User: How can a minibinder cover a site where greasy leucines lie among acidic and basic side chains? The target is heme oxygenase from Allosphingosinicella.

Target: MSTRAALRARTAEEHERVDALFGRFDLASEDGYRGFLAAQAGAFLPIEEALDAAGIGDLVPDWHERRRGDALRADLSRLGVAIPDGAHPVFAGEADVLGALYVLEGSRLGGSLLKKSIQADFPRAFLDAPQPPGAWRKLLALIDVTLNRPDQTDRAVEAACMVFGAFESSGARVLELGRA

Starting binder: GFDEKAKEIAEILKKDAYAAFEELMKIDSVDDKAEVLAKVIRRSTTQNSLSLLYVLRQSDDENAEKIIDKALDLL

Predicted structure:
């Protein structure tokens, strides 16, 4: 089984939980959209920072074109939303880095669908952030070429699960605060 | 027509995203696939739509990203 296939198969339950959780935000409302972006930020920003710290640019040549953290910070600023505190992981190698990036880049598809629901005047730099042509397929190819041993596959899956877990924790926290 | 095909695929999608993907891929052209896919998305929950989109994106089909992008543009 290729690492790309293992990532998909072995993170499916975590992915479903995160999709279900983030689907609870009412993106047509300003409060729902604020909550959605805050929940994204609580995981996305510390994970992107950890990828930067791990030297991801040496491994992923188009990393600069994939970064979305500054777009997300700009949207939060325009919405008057404080950047929430989140766990800062440490990525120790290529498998960790690519497993984490798989989840961040995989989230773009969900974002592209969900942005059809937001009001036209909402700041949407994060959801509209461009990616290089063929970015997803290039990432999958890099994953399979770089991570071709079972131990590397296991490390990538573990990192991806941790990243999904971070999104789940951030989303749950934001939804709980909105109820209070 | 495309409305009936989309209705059929949307019903399959409630149970099995891979089966829905297989039915979608029987459609001949990229443009027709995208048109039907957009109609399936409109008839489905966001979560079911995402599961189909993920299966398509993970497939070996060289046109997968093009089909997805065209379908999203039709929404």
């Amino acid at each position: 089984m290729s690492t790309r296939a293992a990532l998909r198969a072995r993170t499916a339950e975590e992915h479903e939980r995160v999709d279900a959780l983030f689907g609870r935000f009412d993106l047509a409302s300003e409060d729902g959209y604020r909550g959605f972006l805050a929940a994204q930020a609580g995981a996305f920003l510390p994970i992107e920072e950890a990828l930067d710290a791990a030297g991801i640019g040496d491994l992923v040549p188009d990393w600069h074109e994939r970064r979305r953290g500054d777009a997300l910070r700009a949207d939060l600023s325009r919405l008057g939303v404080a950047i929430p505190d989140g766990a800062h992981p440490v990525f120790a190698g290529e498998a960790d880095v690519l497993g984490a990036l798989y989840v961040l880049e995989g989230s773009r598809l969900g974002g592209s669908l969900l942005k059809k629901s937001i009001q036209a005047d909402f700041p949407r730099a994060f959801l509209d952030a461009p990616q290089p042509p063929g970015a997803w397929r290039k990432l999958l190819a890099l994953i399979d070429v770089t991570l071709n041993r079972p131990d590397q596959t296991d490390r990538a899956v573990e990192a991806a699960c941790m990243v999904f877990g971070a999104f789940e924790s951030s989303g749950a926290r934001v939804l709980e605060l909105g109820r209070a | 027509g495309f409305d009936e095909k989309a209705k059929e695929i949307a019903e399959i999608l409630k149970k099995d995203a891979y089966a829905a993907f297989e039915e979608l891929m029987k459609i001949d052209s990229v443009d027709d696939k995208a048109e039907v896919l957009a109609k399936v998305i409109r008839r489905s929950t966001t979560q079911n739509s995402l599961s189909l989109l993920y299966v398509l994106r993970q497939s070996d089909d060289e046109n997968a990203e093009k089909i997805i992008d065209k379908a999203l543009d039709l929404l």

Expert: It has to shield nonpolar surface from water without burying unpaired charges. All structures and binding effects here are inferred by computation, not measured. Each variant is compared with the parent sequence, the best design so far.

User: How would binding shift if the binder took on I68D?

Expert: It would likely weaken greatly. I68, in binder helix 5, only grazes target L109, and with aspartate the binder cannot be placed reliably. A charge here may disturb the binder's own packing.

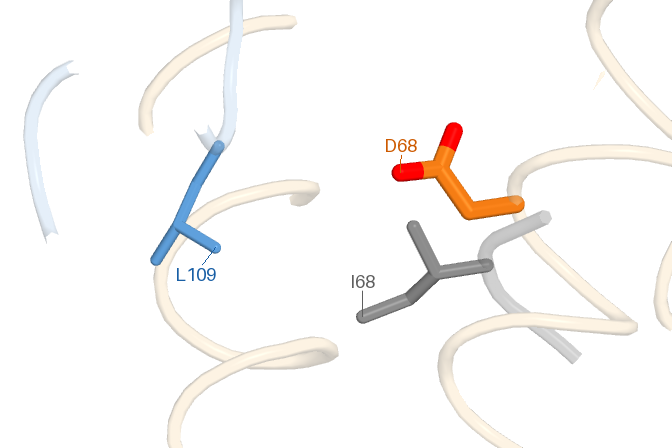
I68D beside target L109, with the old side chain gray, the new one orange and target residues blue. In every panel, a dashed line is a polar contact in that particular model; the text counts only contacts that most of the models share.

User: Is T46R/L53F likely to make the binder stickier?

Expert: No, likely far less sticky. In binder helix 4, R46 rests against target L114, which threonine only brushed, and F53 reaches target L113 as well as L109. However, binder R57 loses its hydrogen bond to the backbone of target G106. Added bulk may shift the helix, though neither replacement can be blamed alone.

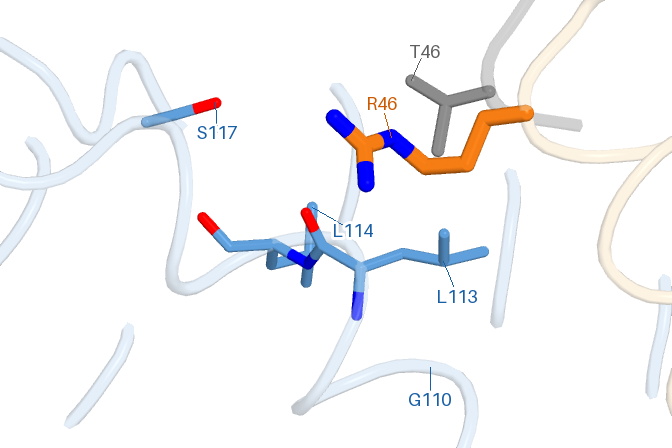
T46R with target G110, L113, L114 and S117.

User: What happens to binding in the Q47F variant?

Expert: It likely goes down. Q47, in binder helix 4, skims target A20, whereas phenylalanine lies against both E16 and A20. The added contact does not explain the decline.

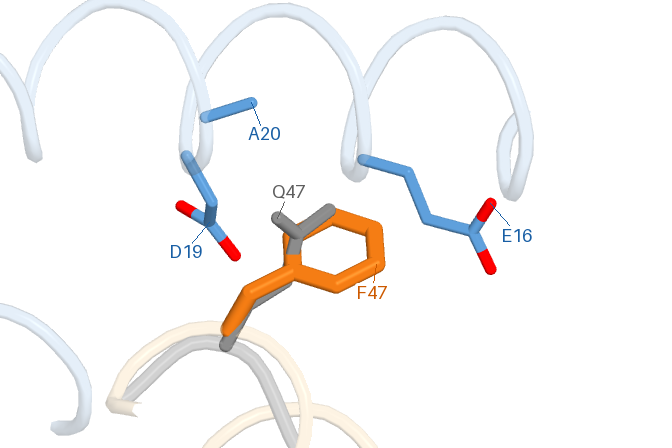
Q47F with target E16, D19 and A20.

User: Rate L50Y/R57M as a modification.

Expert: Very harmful, most likely. In the parent's helix 4, L50 meets target L113, while R57 hydrogen-bonds to target G106 and lies along L109 and W136. The variant has no dependable bound arrangement. Tyrosine may crowd the interface and methionine cannot donate that bond, but their effects are not separated.

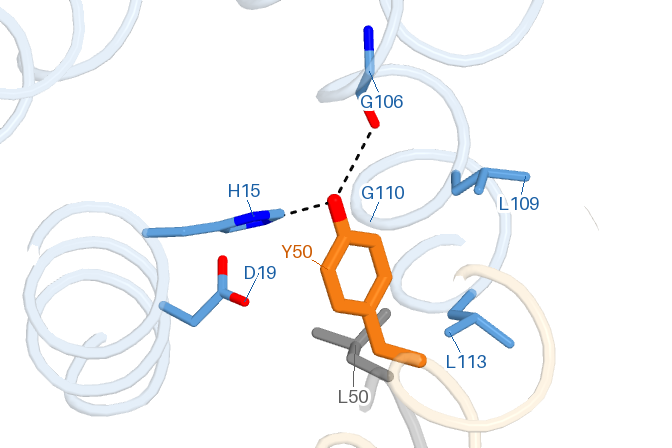
L50Y with target H15, D19, G106, L109, G110 and L113.

User: Pick the word for Q47L/S51K binding: stronger or weaker?

Expert: Stronger, by prediction. In binder helix 4, L47 settles against target D19 and A20, and K51 brushes target E16 where serine had no lasting contact. Binder L72 also gains target S112. Closer packing or charge attraction could be responsible, and both replacements enter the parent sequence.

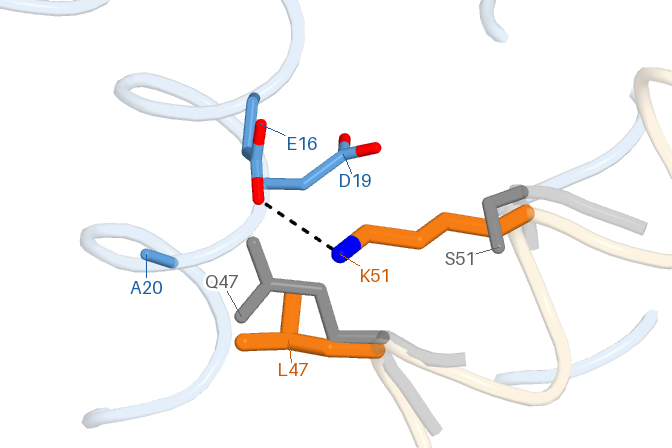
Q47L/S51K with target E16, D19 and A20.

User: How would binding shift with L47Y?

Expert: It would likely weaken. Tyrosine gives up leucine's packing against target D19 and A20 and only grazes E16. Binder L50 and Y54 also lose interactions with target D19. Together with Q47F, this suggests that aromatic rings fit poorly here.

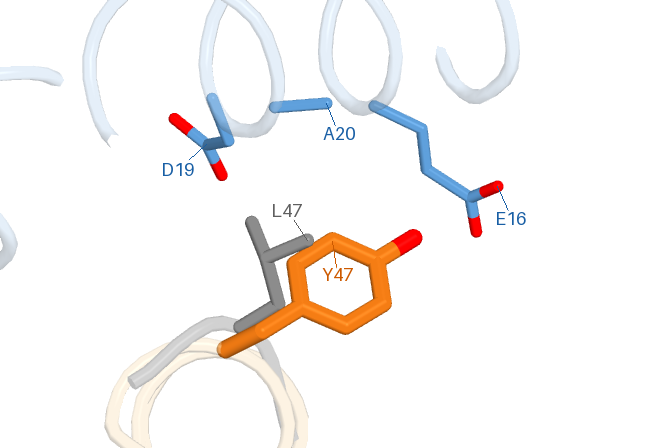
L47Y with target E16, D19 and A20.

User: Is R57Q/Q58D likely to make the binder stickier?

Expert: No, likely unchanged, so the parent stays. In binder helix 4, Q57 keeps arginine's contacts with target L109 and W136 but loses the G106 hydrogen bond. D58 turns a hydrogen bond with target R8 into a salt bridge. A loss and a gain may cancel.

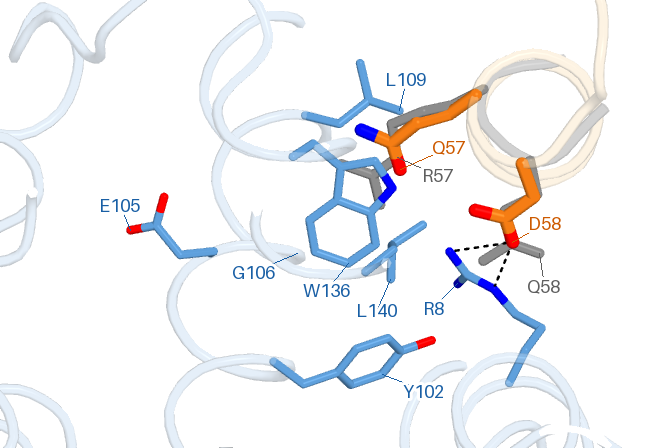
R57Q/Q58D with target R8, Y102, E105, G106, L109, W136 and L140.

User: What happens to binding in the L75D variant?

Expert: It likely goes down. In the parent, the terminal loop residue L75 lightly touches target L113. Aspartate instead lies against target K116 without forming a salt bridge, so it may shed water for little return.

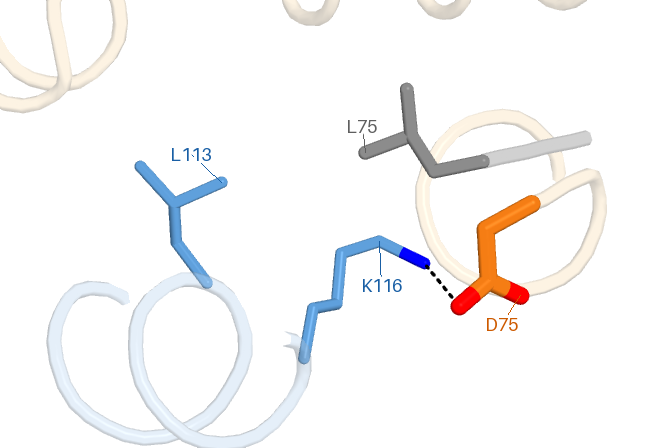
L75D with target L113 and K116.

User: How would you rate K51R?

Expert: Beneficial, most likely, and it joins the parent sequence. Lysine only brushed target E16, whereas arginine forms a salt bridge, plausibly through its longer reach and broad charged tip. Binder L50 and L53 gain packing on target G110 and L113 respectively, although binder Y54 loses its hydrogen bond to target D19.

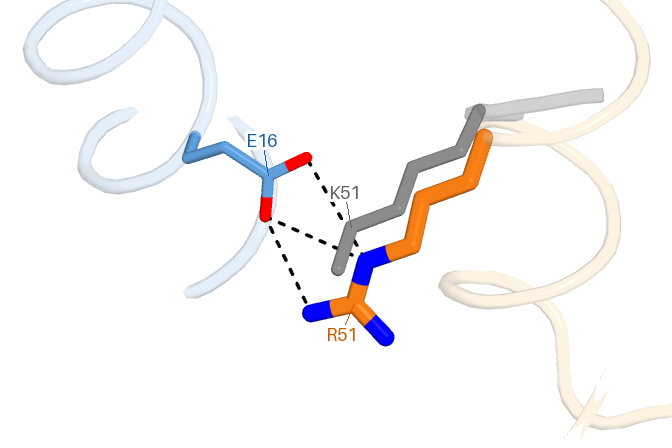
K51R with target E16.

User: Stronger or weaker with L50A?

Expert: Much weaker, the prediction says. Binder L50 spans target D19, G110 and L113, while alanine scarcely reaches D19 and L113. Binder I41 and S49 pick up target L113 as binder L72 loses it. The small methyl group probably leaves a gap that this rearrangement cannot make up for.

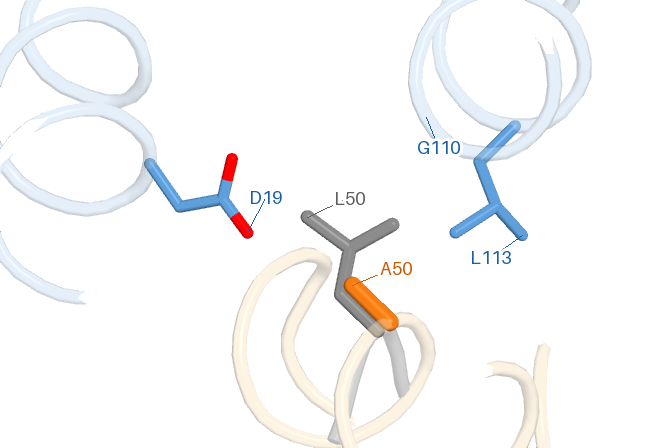
L50A with target D19, G110 and L113.

User: How would binding shift with Q58D alone?

Expert: It would probably strengthen, and the replacement is carried forward. Glutamine rests against target R8 in this parent. Aspartate keeps that contact, adding a salt bridge to R8 and a hydrogen bond to target W136. This suggests that R57Q offset the benefit earlier, although the parent then differed.

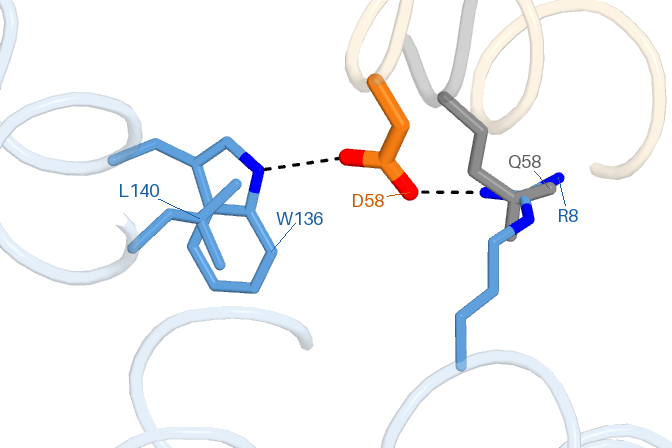
Q58D with target R8, W136 and L140.

User: Is S59Y/I68V likely to make the binder stickier?

Expert: No, likely less sticky. Binder loop residue S59 has a backbone hydrogen bond to target R137, whereas tyrosine finds no stable contact. Binder V68 grazes target L109 just as isoleucine did. The lost bond is a plausible cause, but valine may contribute.

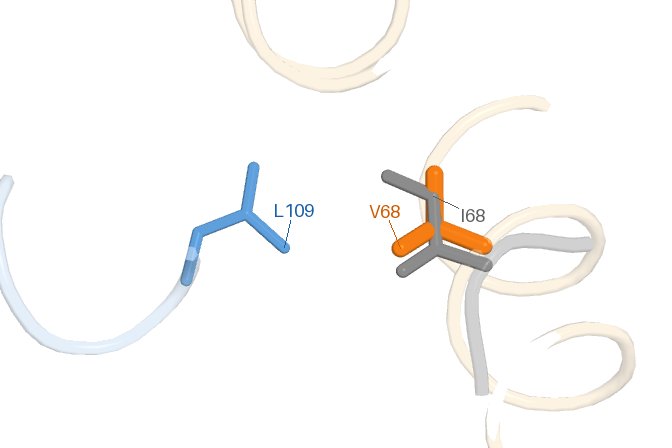
I68V with target L109.

User: What happens to binding in the V55E variant?

Expert: It likely goes up, making this the parent sequence. V55, in binder helix 4, hardly reaches target R8, while glutamate forms a salt bridge with it. Arginine can engage more than one carboxylate, which may let binder E55 work alongside D58.

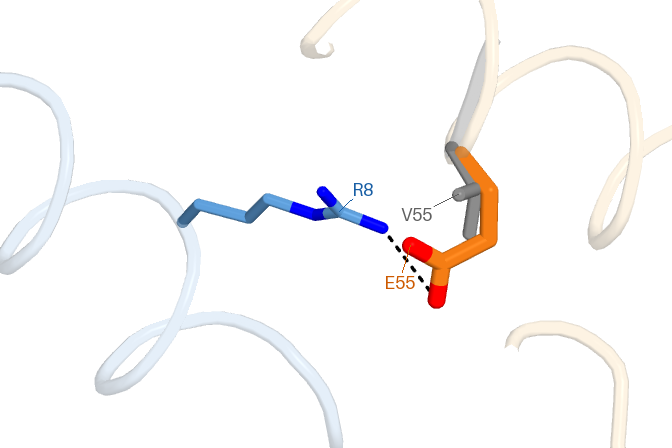
V55E with target R8.

User: Rate E62W as a modification.

Expert: Neutral, most likely, and it is not kept. E62 sits in a binder loop without a lasting target contact, and tryptophan only skims target R137, apparently too lightly to matter.

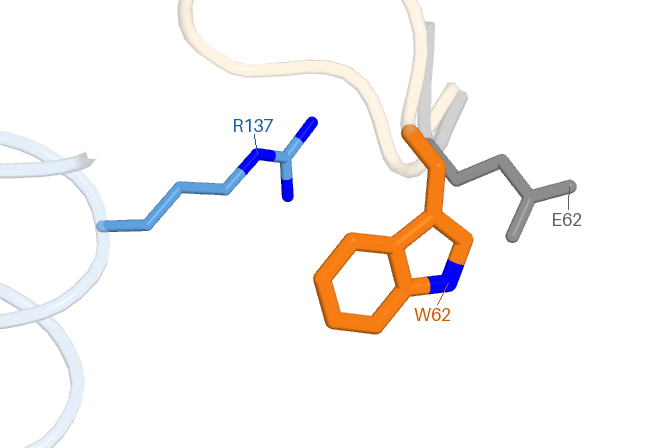
E62W with target R137.

User: Stronger or weaker with I68Y?

Expert: Neither; predicted binding is about equal, so I68 stays. Tyrosine sits more fully against target L109, and binder L53 gains target L113, without evident benefit. This position seems to tolerate bulk better than negative charge.

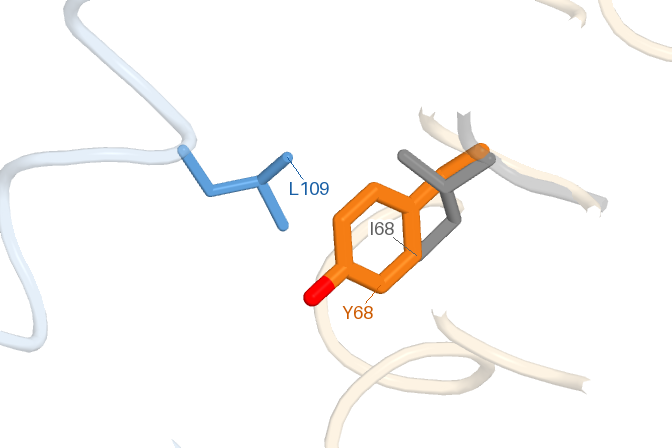
I68Y with target L109.

User: How would binding shift with E62L?

Expert: It would probably not shift, and the parent stands. Like tryptophan, leucine adds only a glancing touch on target R137, suggesting that this loop position is peripheral.

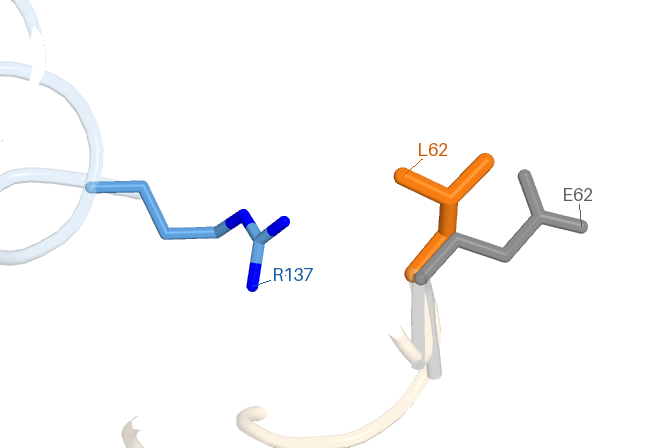
E62L with target R137.

User: Which design comes out best overall?

Expert: The one carrying Q47L/S51R/V55E/Q58D. It is predicted to bind far better than the start, with a confidently modelled interface.

Final binder: GFDEKAKEIAEILKKDAYAAFEELMKIDSVDDKAEVLAKVIRRSTTLNSLRLLYELRDSDDENAEKIIDKALDLL

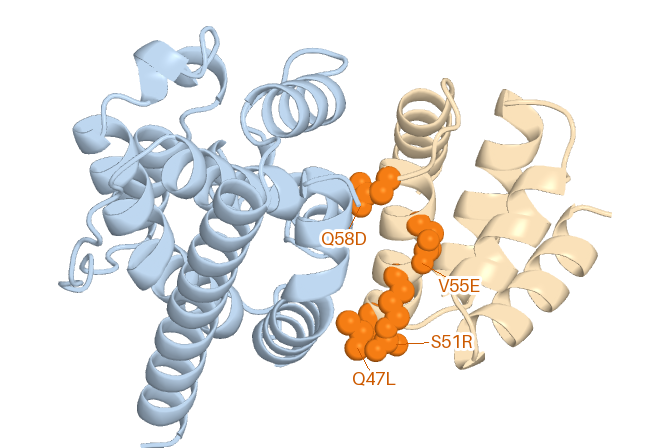
The final complex, with the target pale blue, the binder pale orange and side chains that differ from the start as orange spheres.

User: What does this target want from a binder?

Expert: The predictions favor a helix that combines nonpolar packing with matched charges. On binder helix 4, leucines at 47, 50 and 53 cover target D19, L113 and L109. Binder Y54 hydrogen-bonds to target H15 and D19, and binder R57 to the backbone of target G106. Arginine at binder position 51 pairs with target E16, while acids at binder 55 and 58 pair with target R8. Beyond that helix, binder L72 and L75 cover target S112, L113 and K116, and binder E65 bonds to the backbone of target G134.

In the binder, the predictions disfavor aromatic rings at 47, alanine at 50, and aspartate at 68 or 75. T46R/L53F, L50Y/R57M and S59Y/I68V are disfavored as pairs, and extra nonpolar surface at 62 brings no expected gain.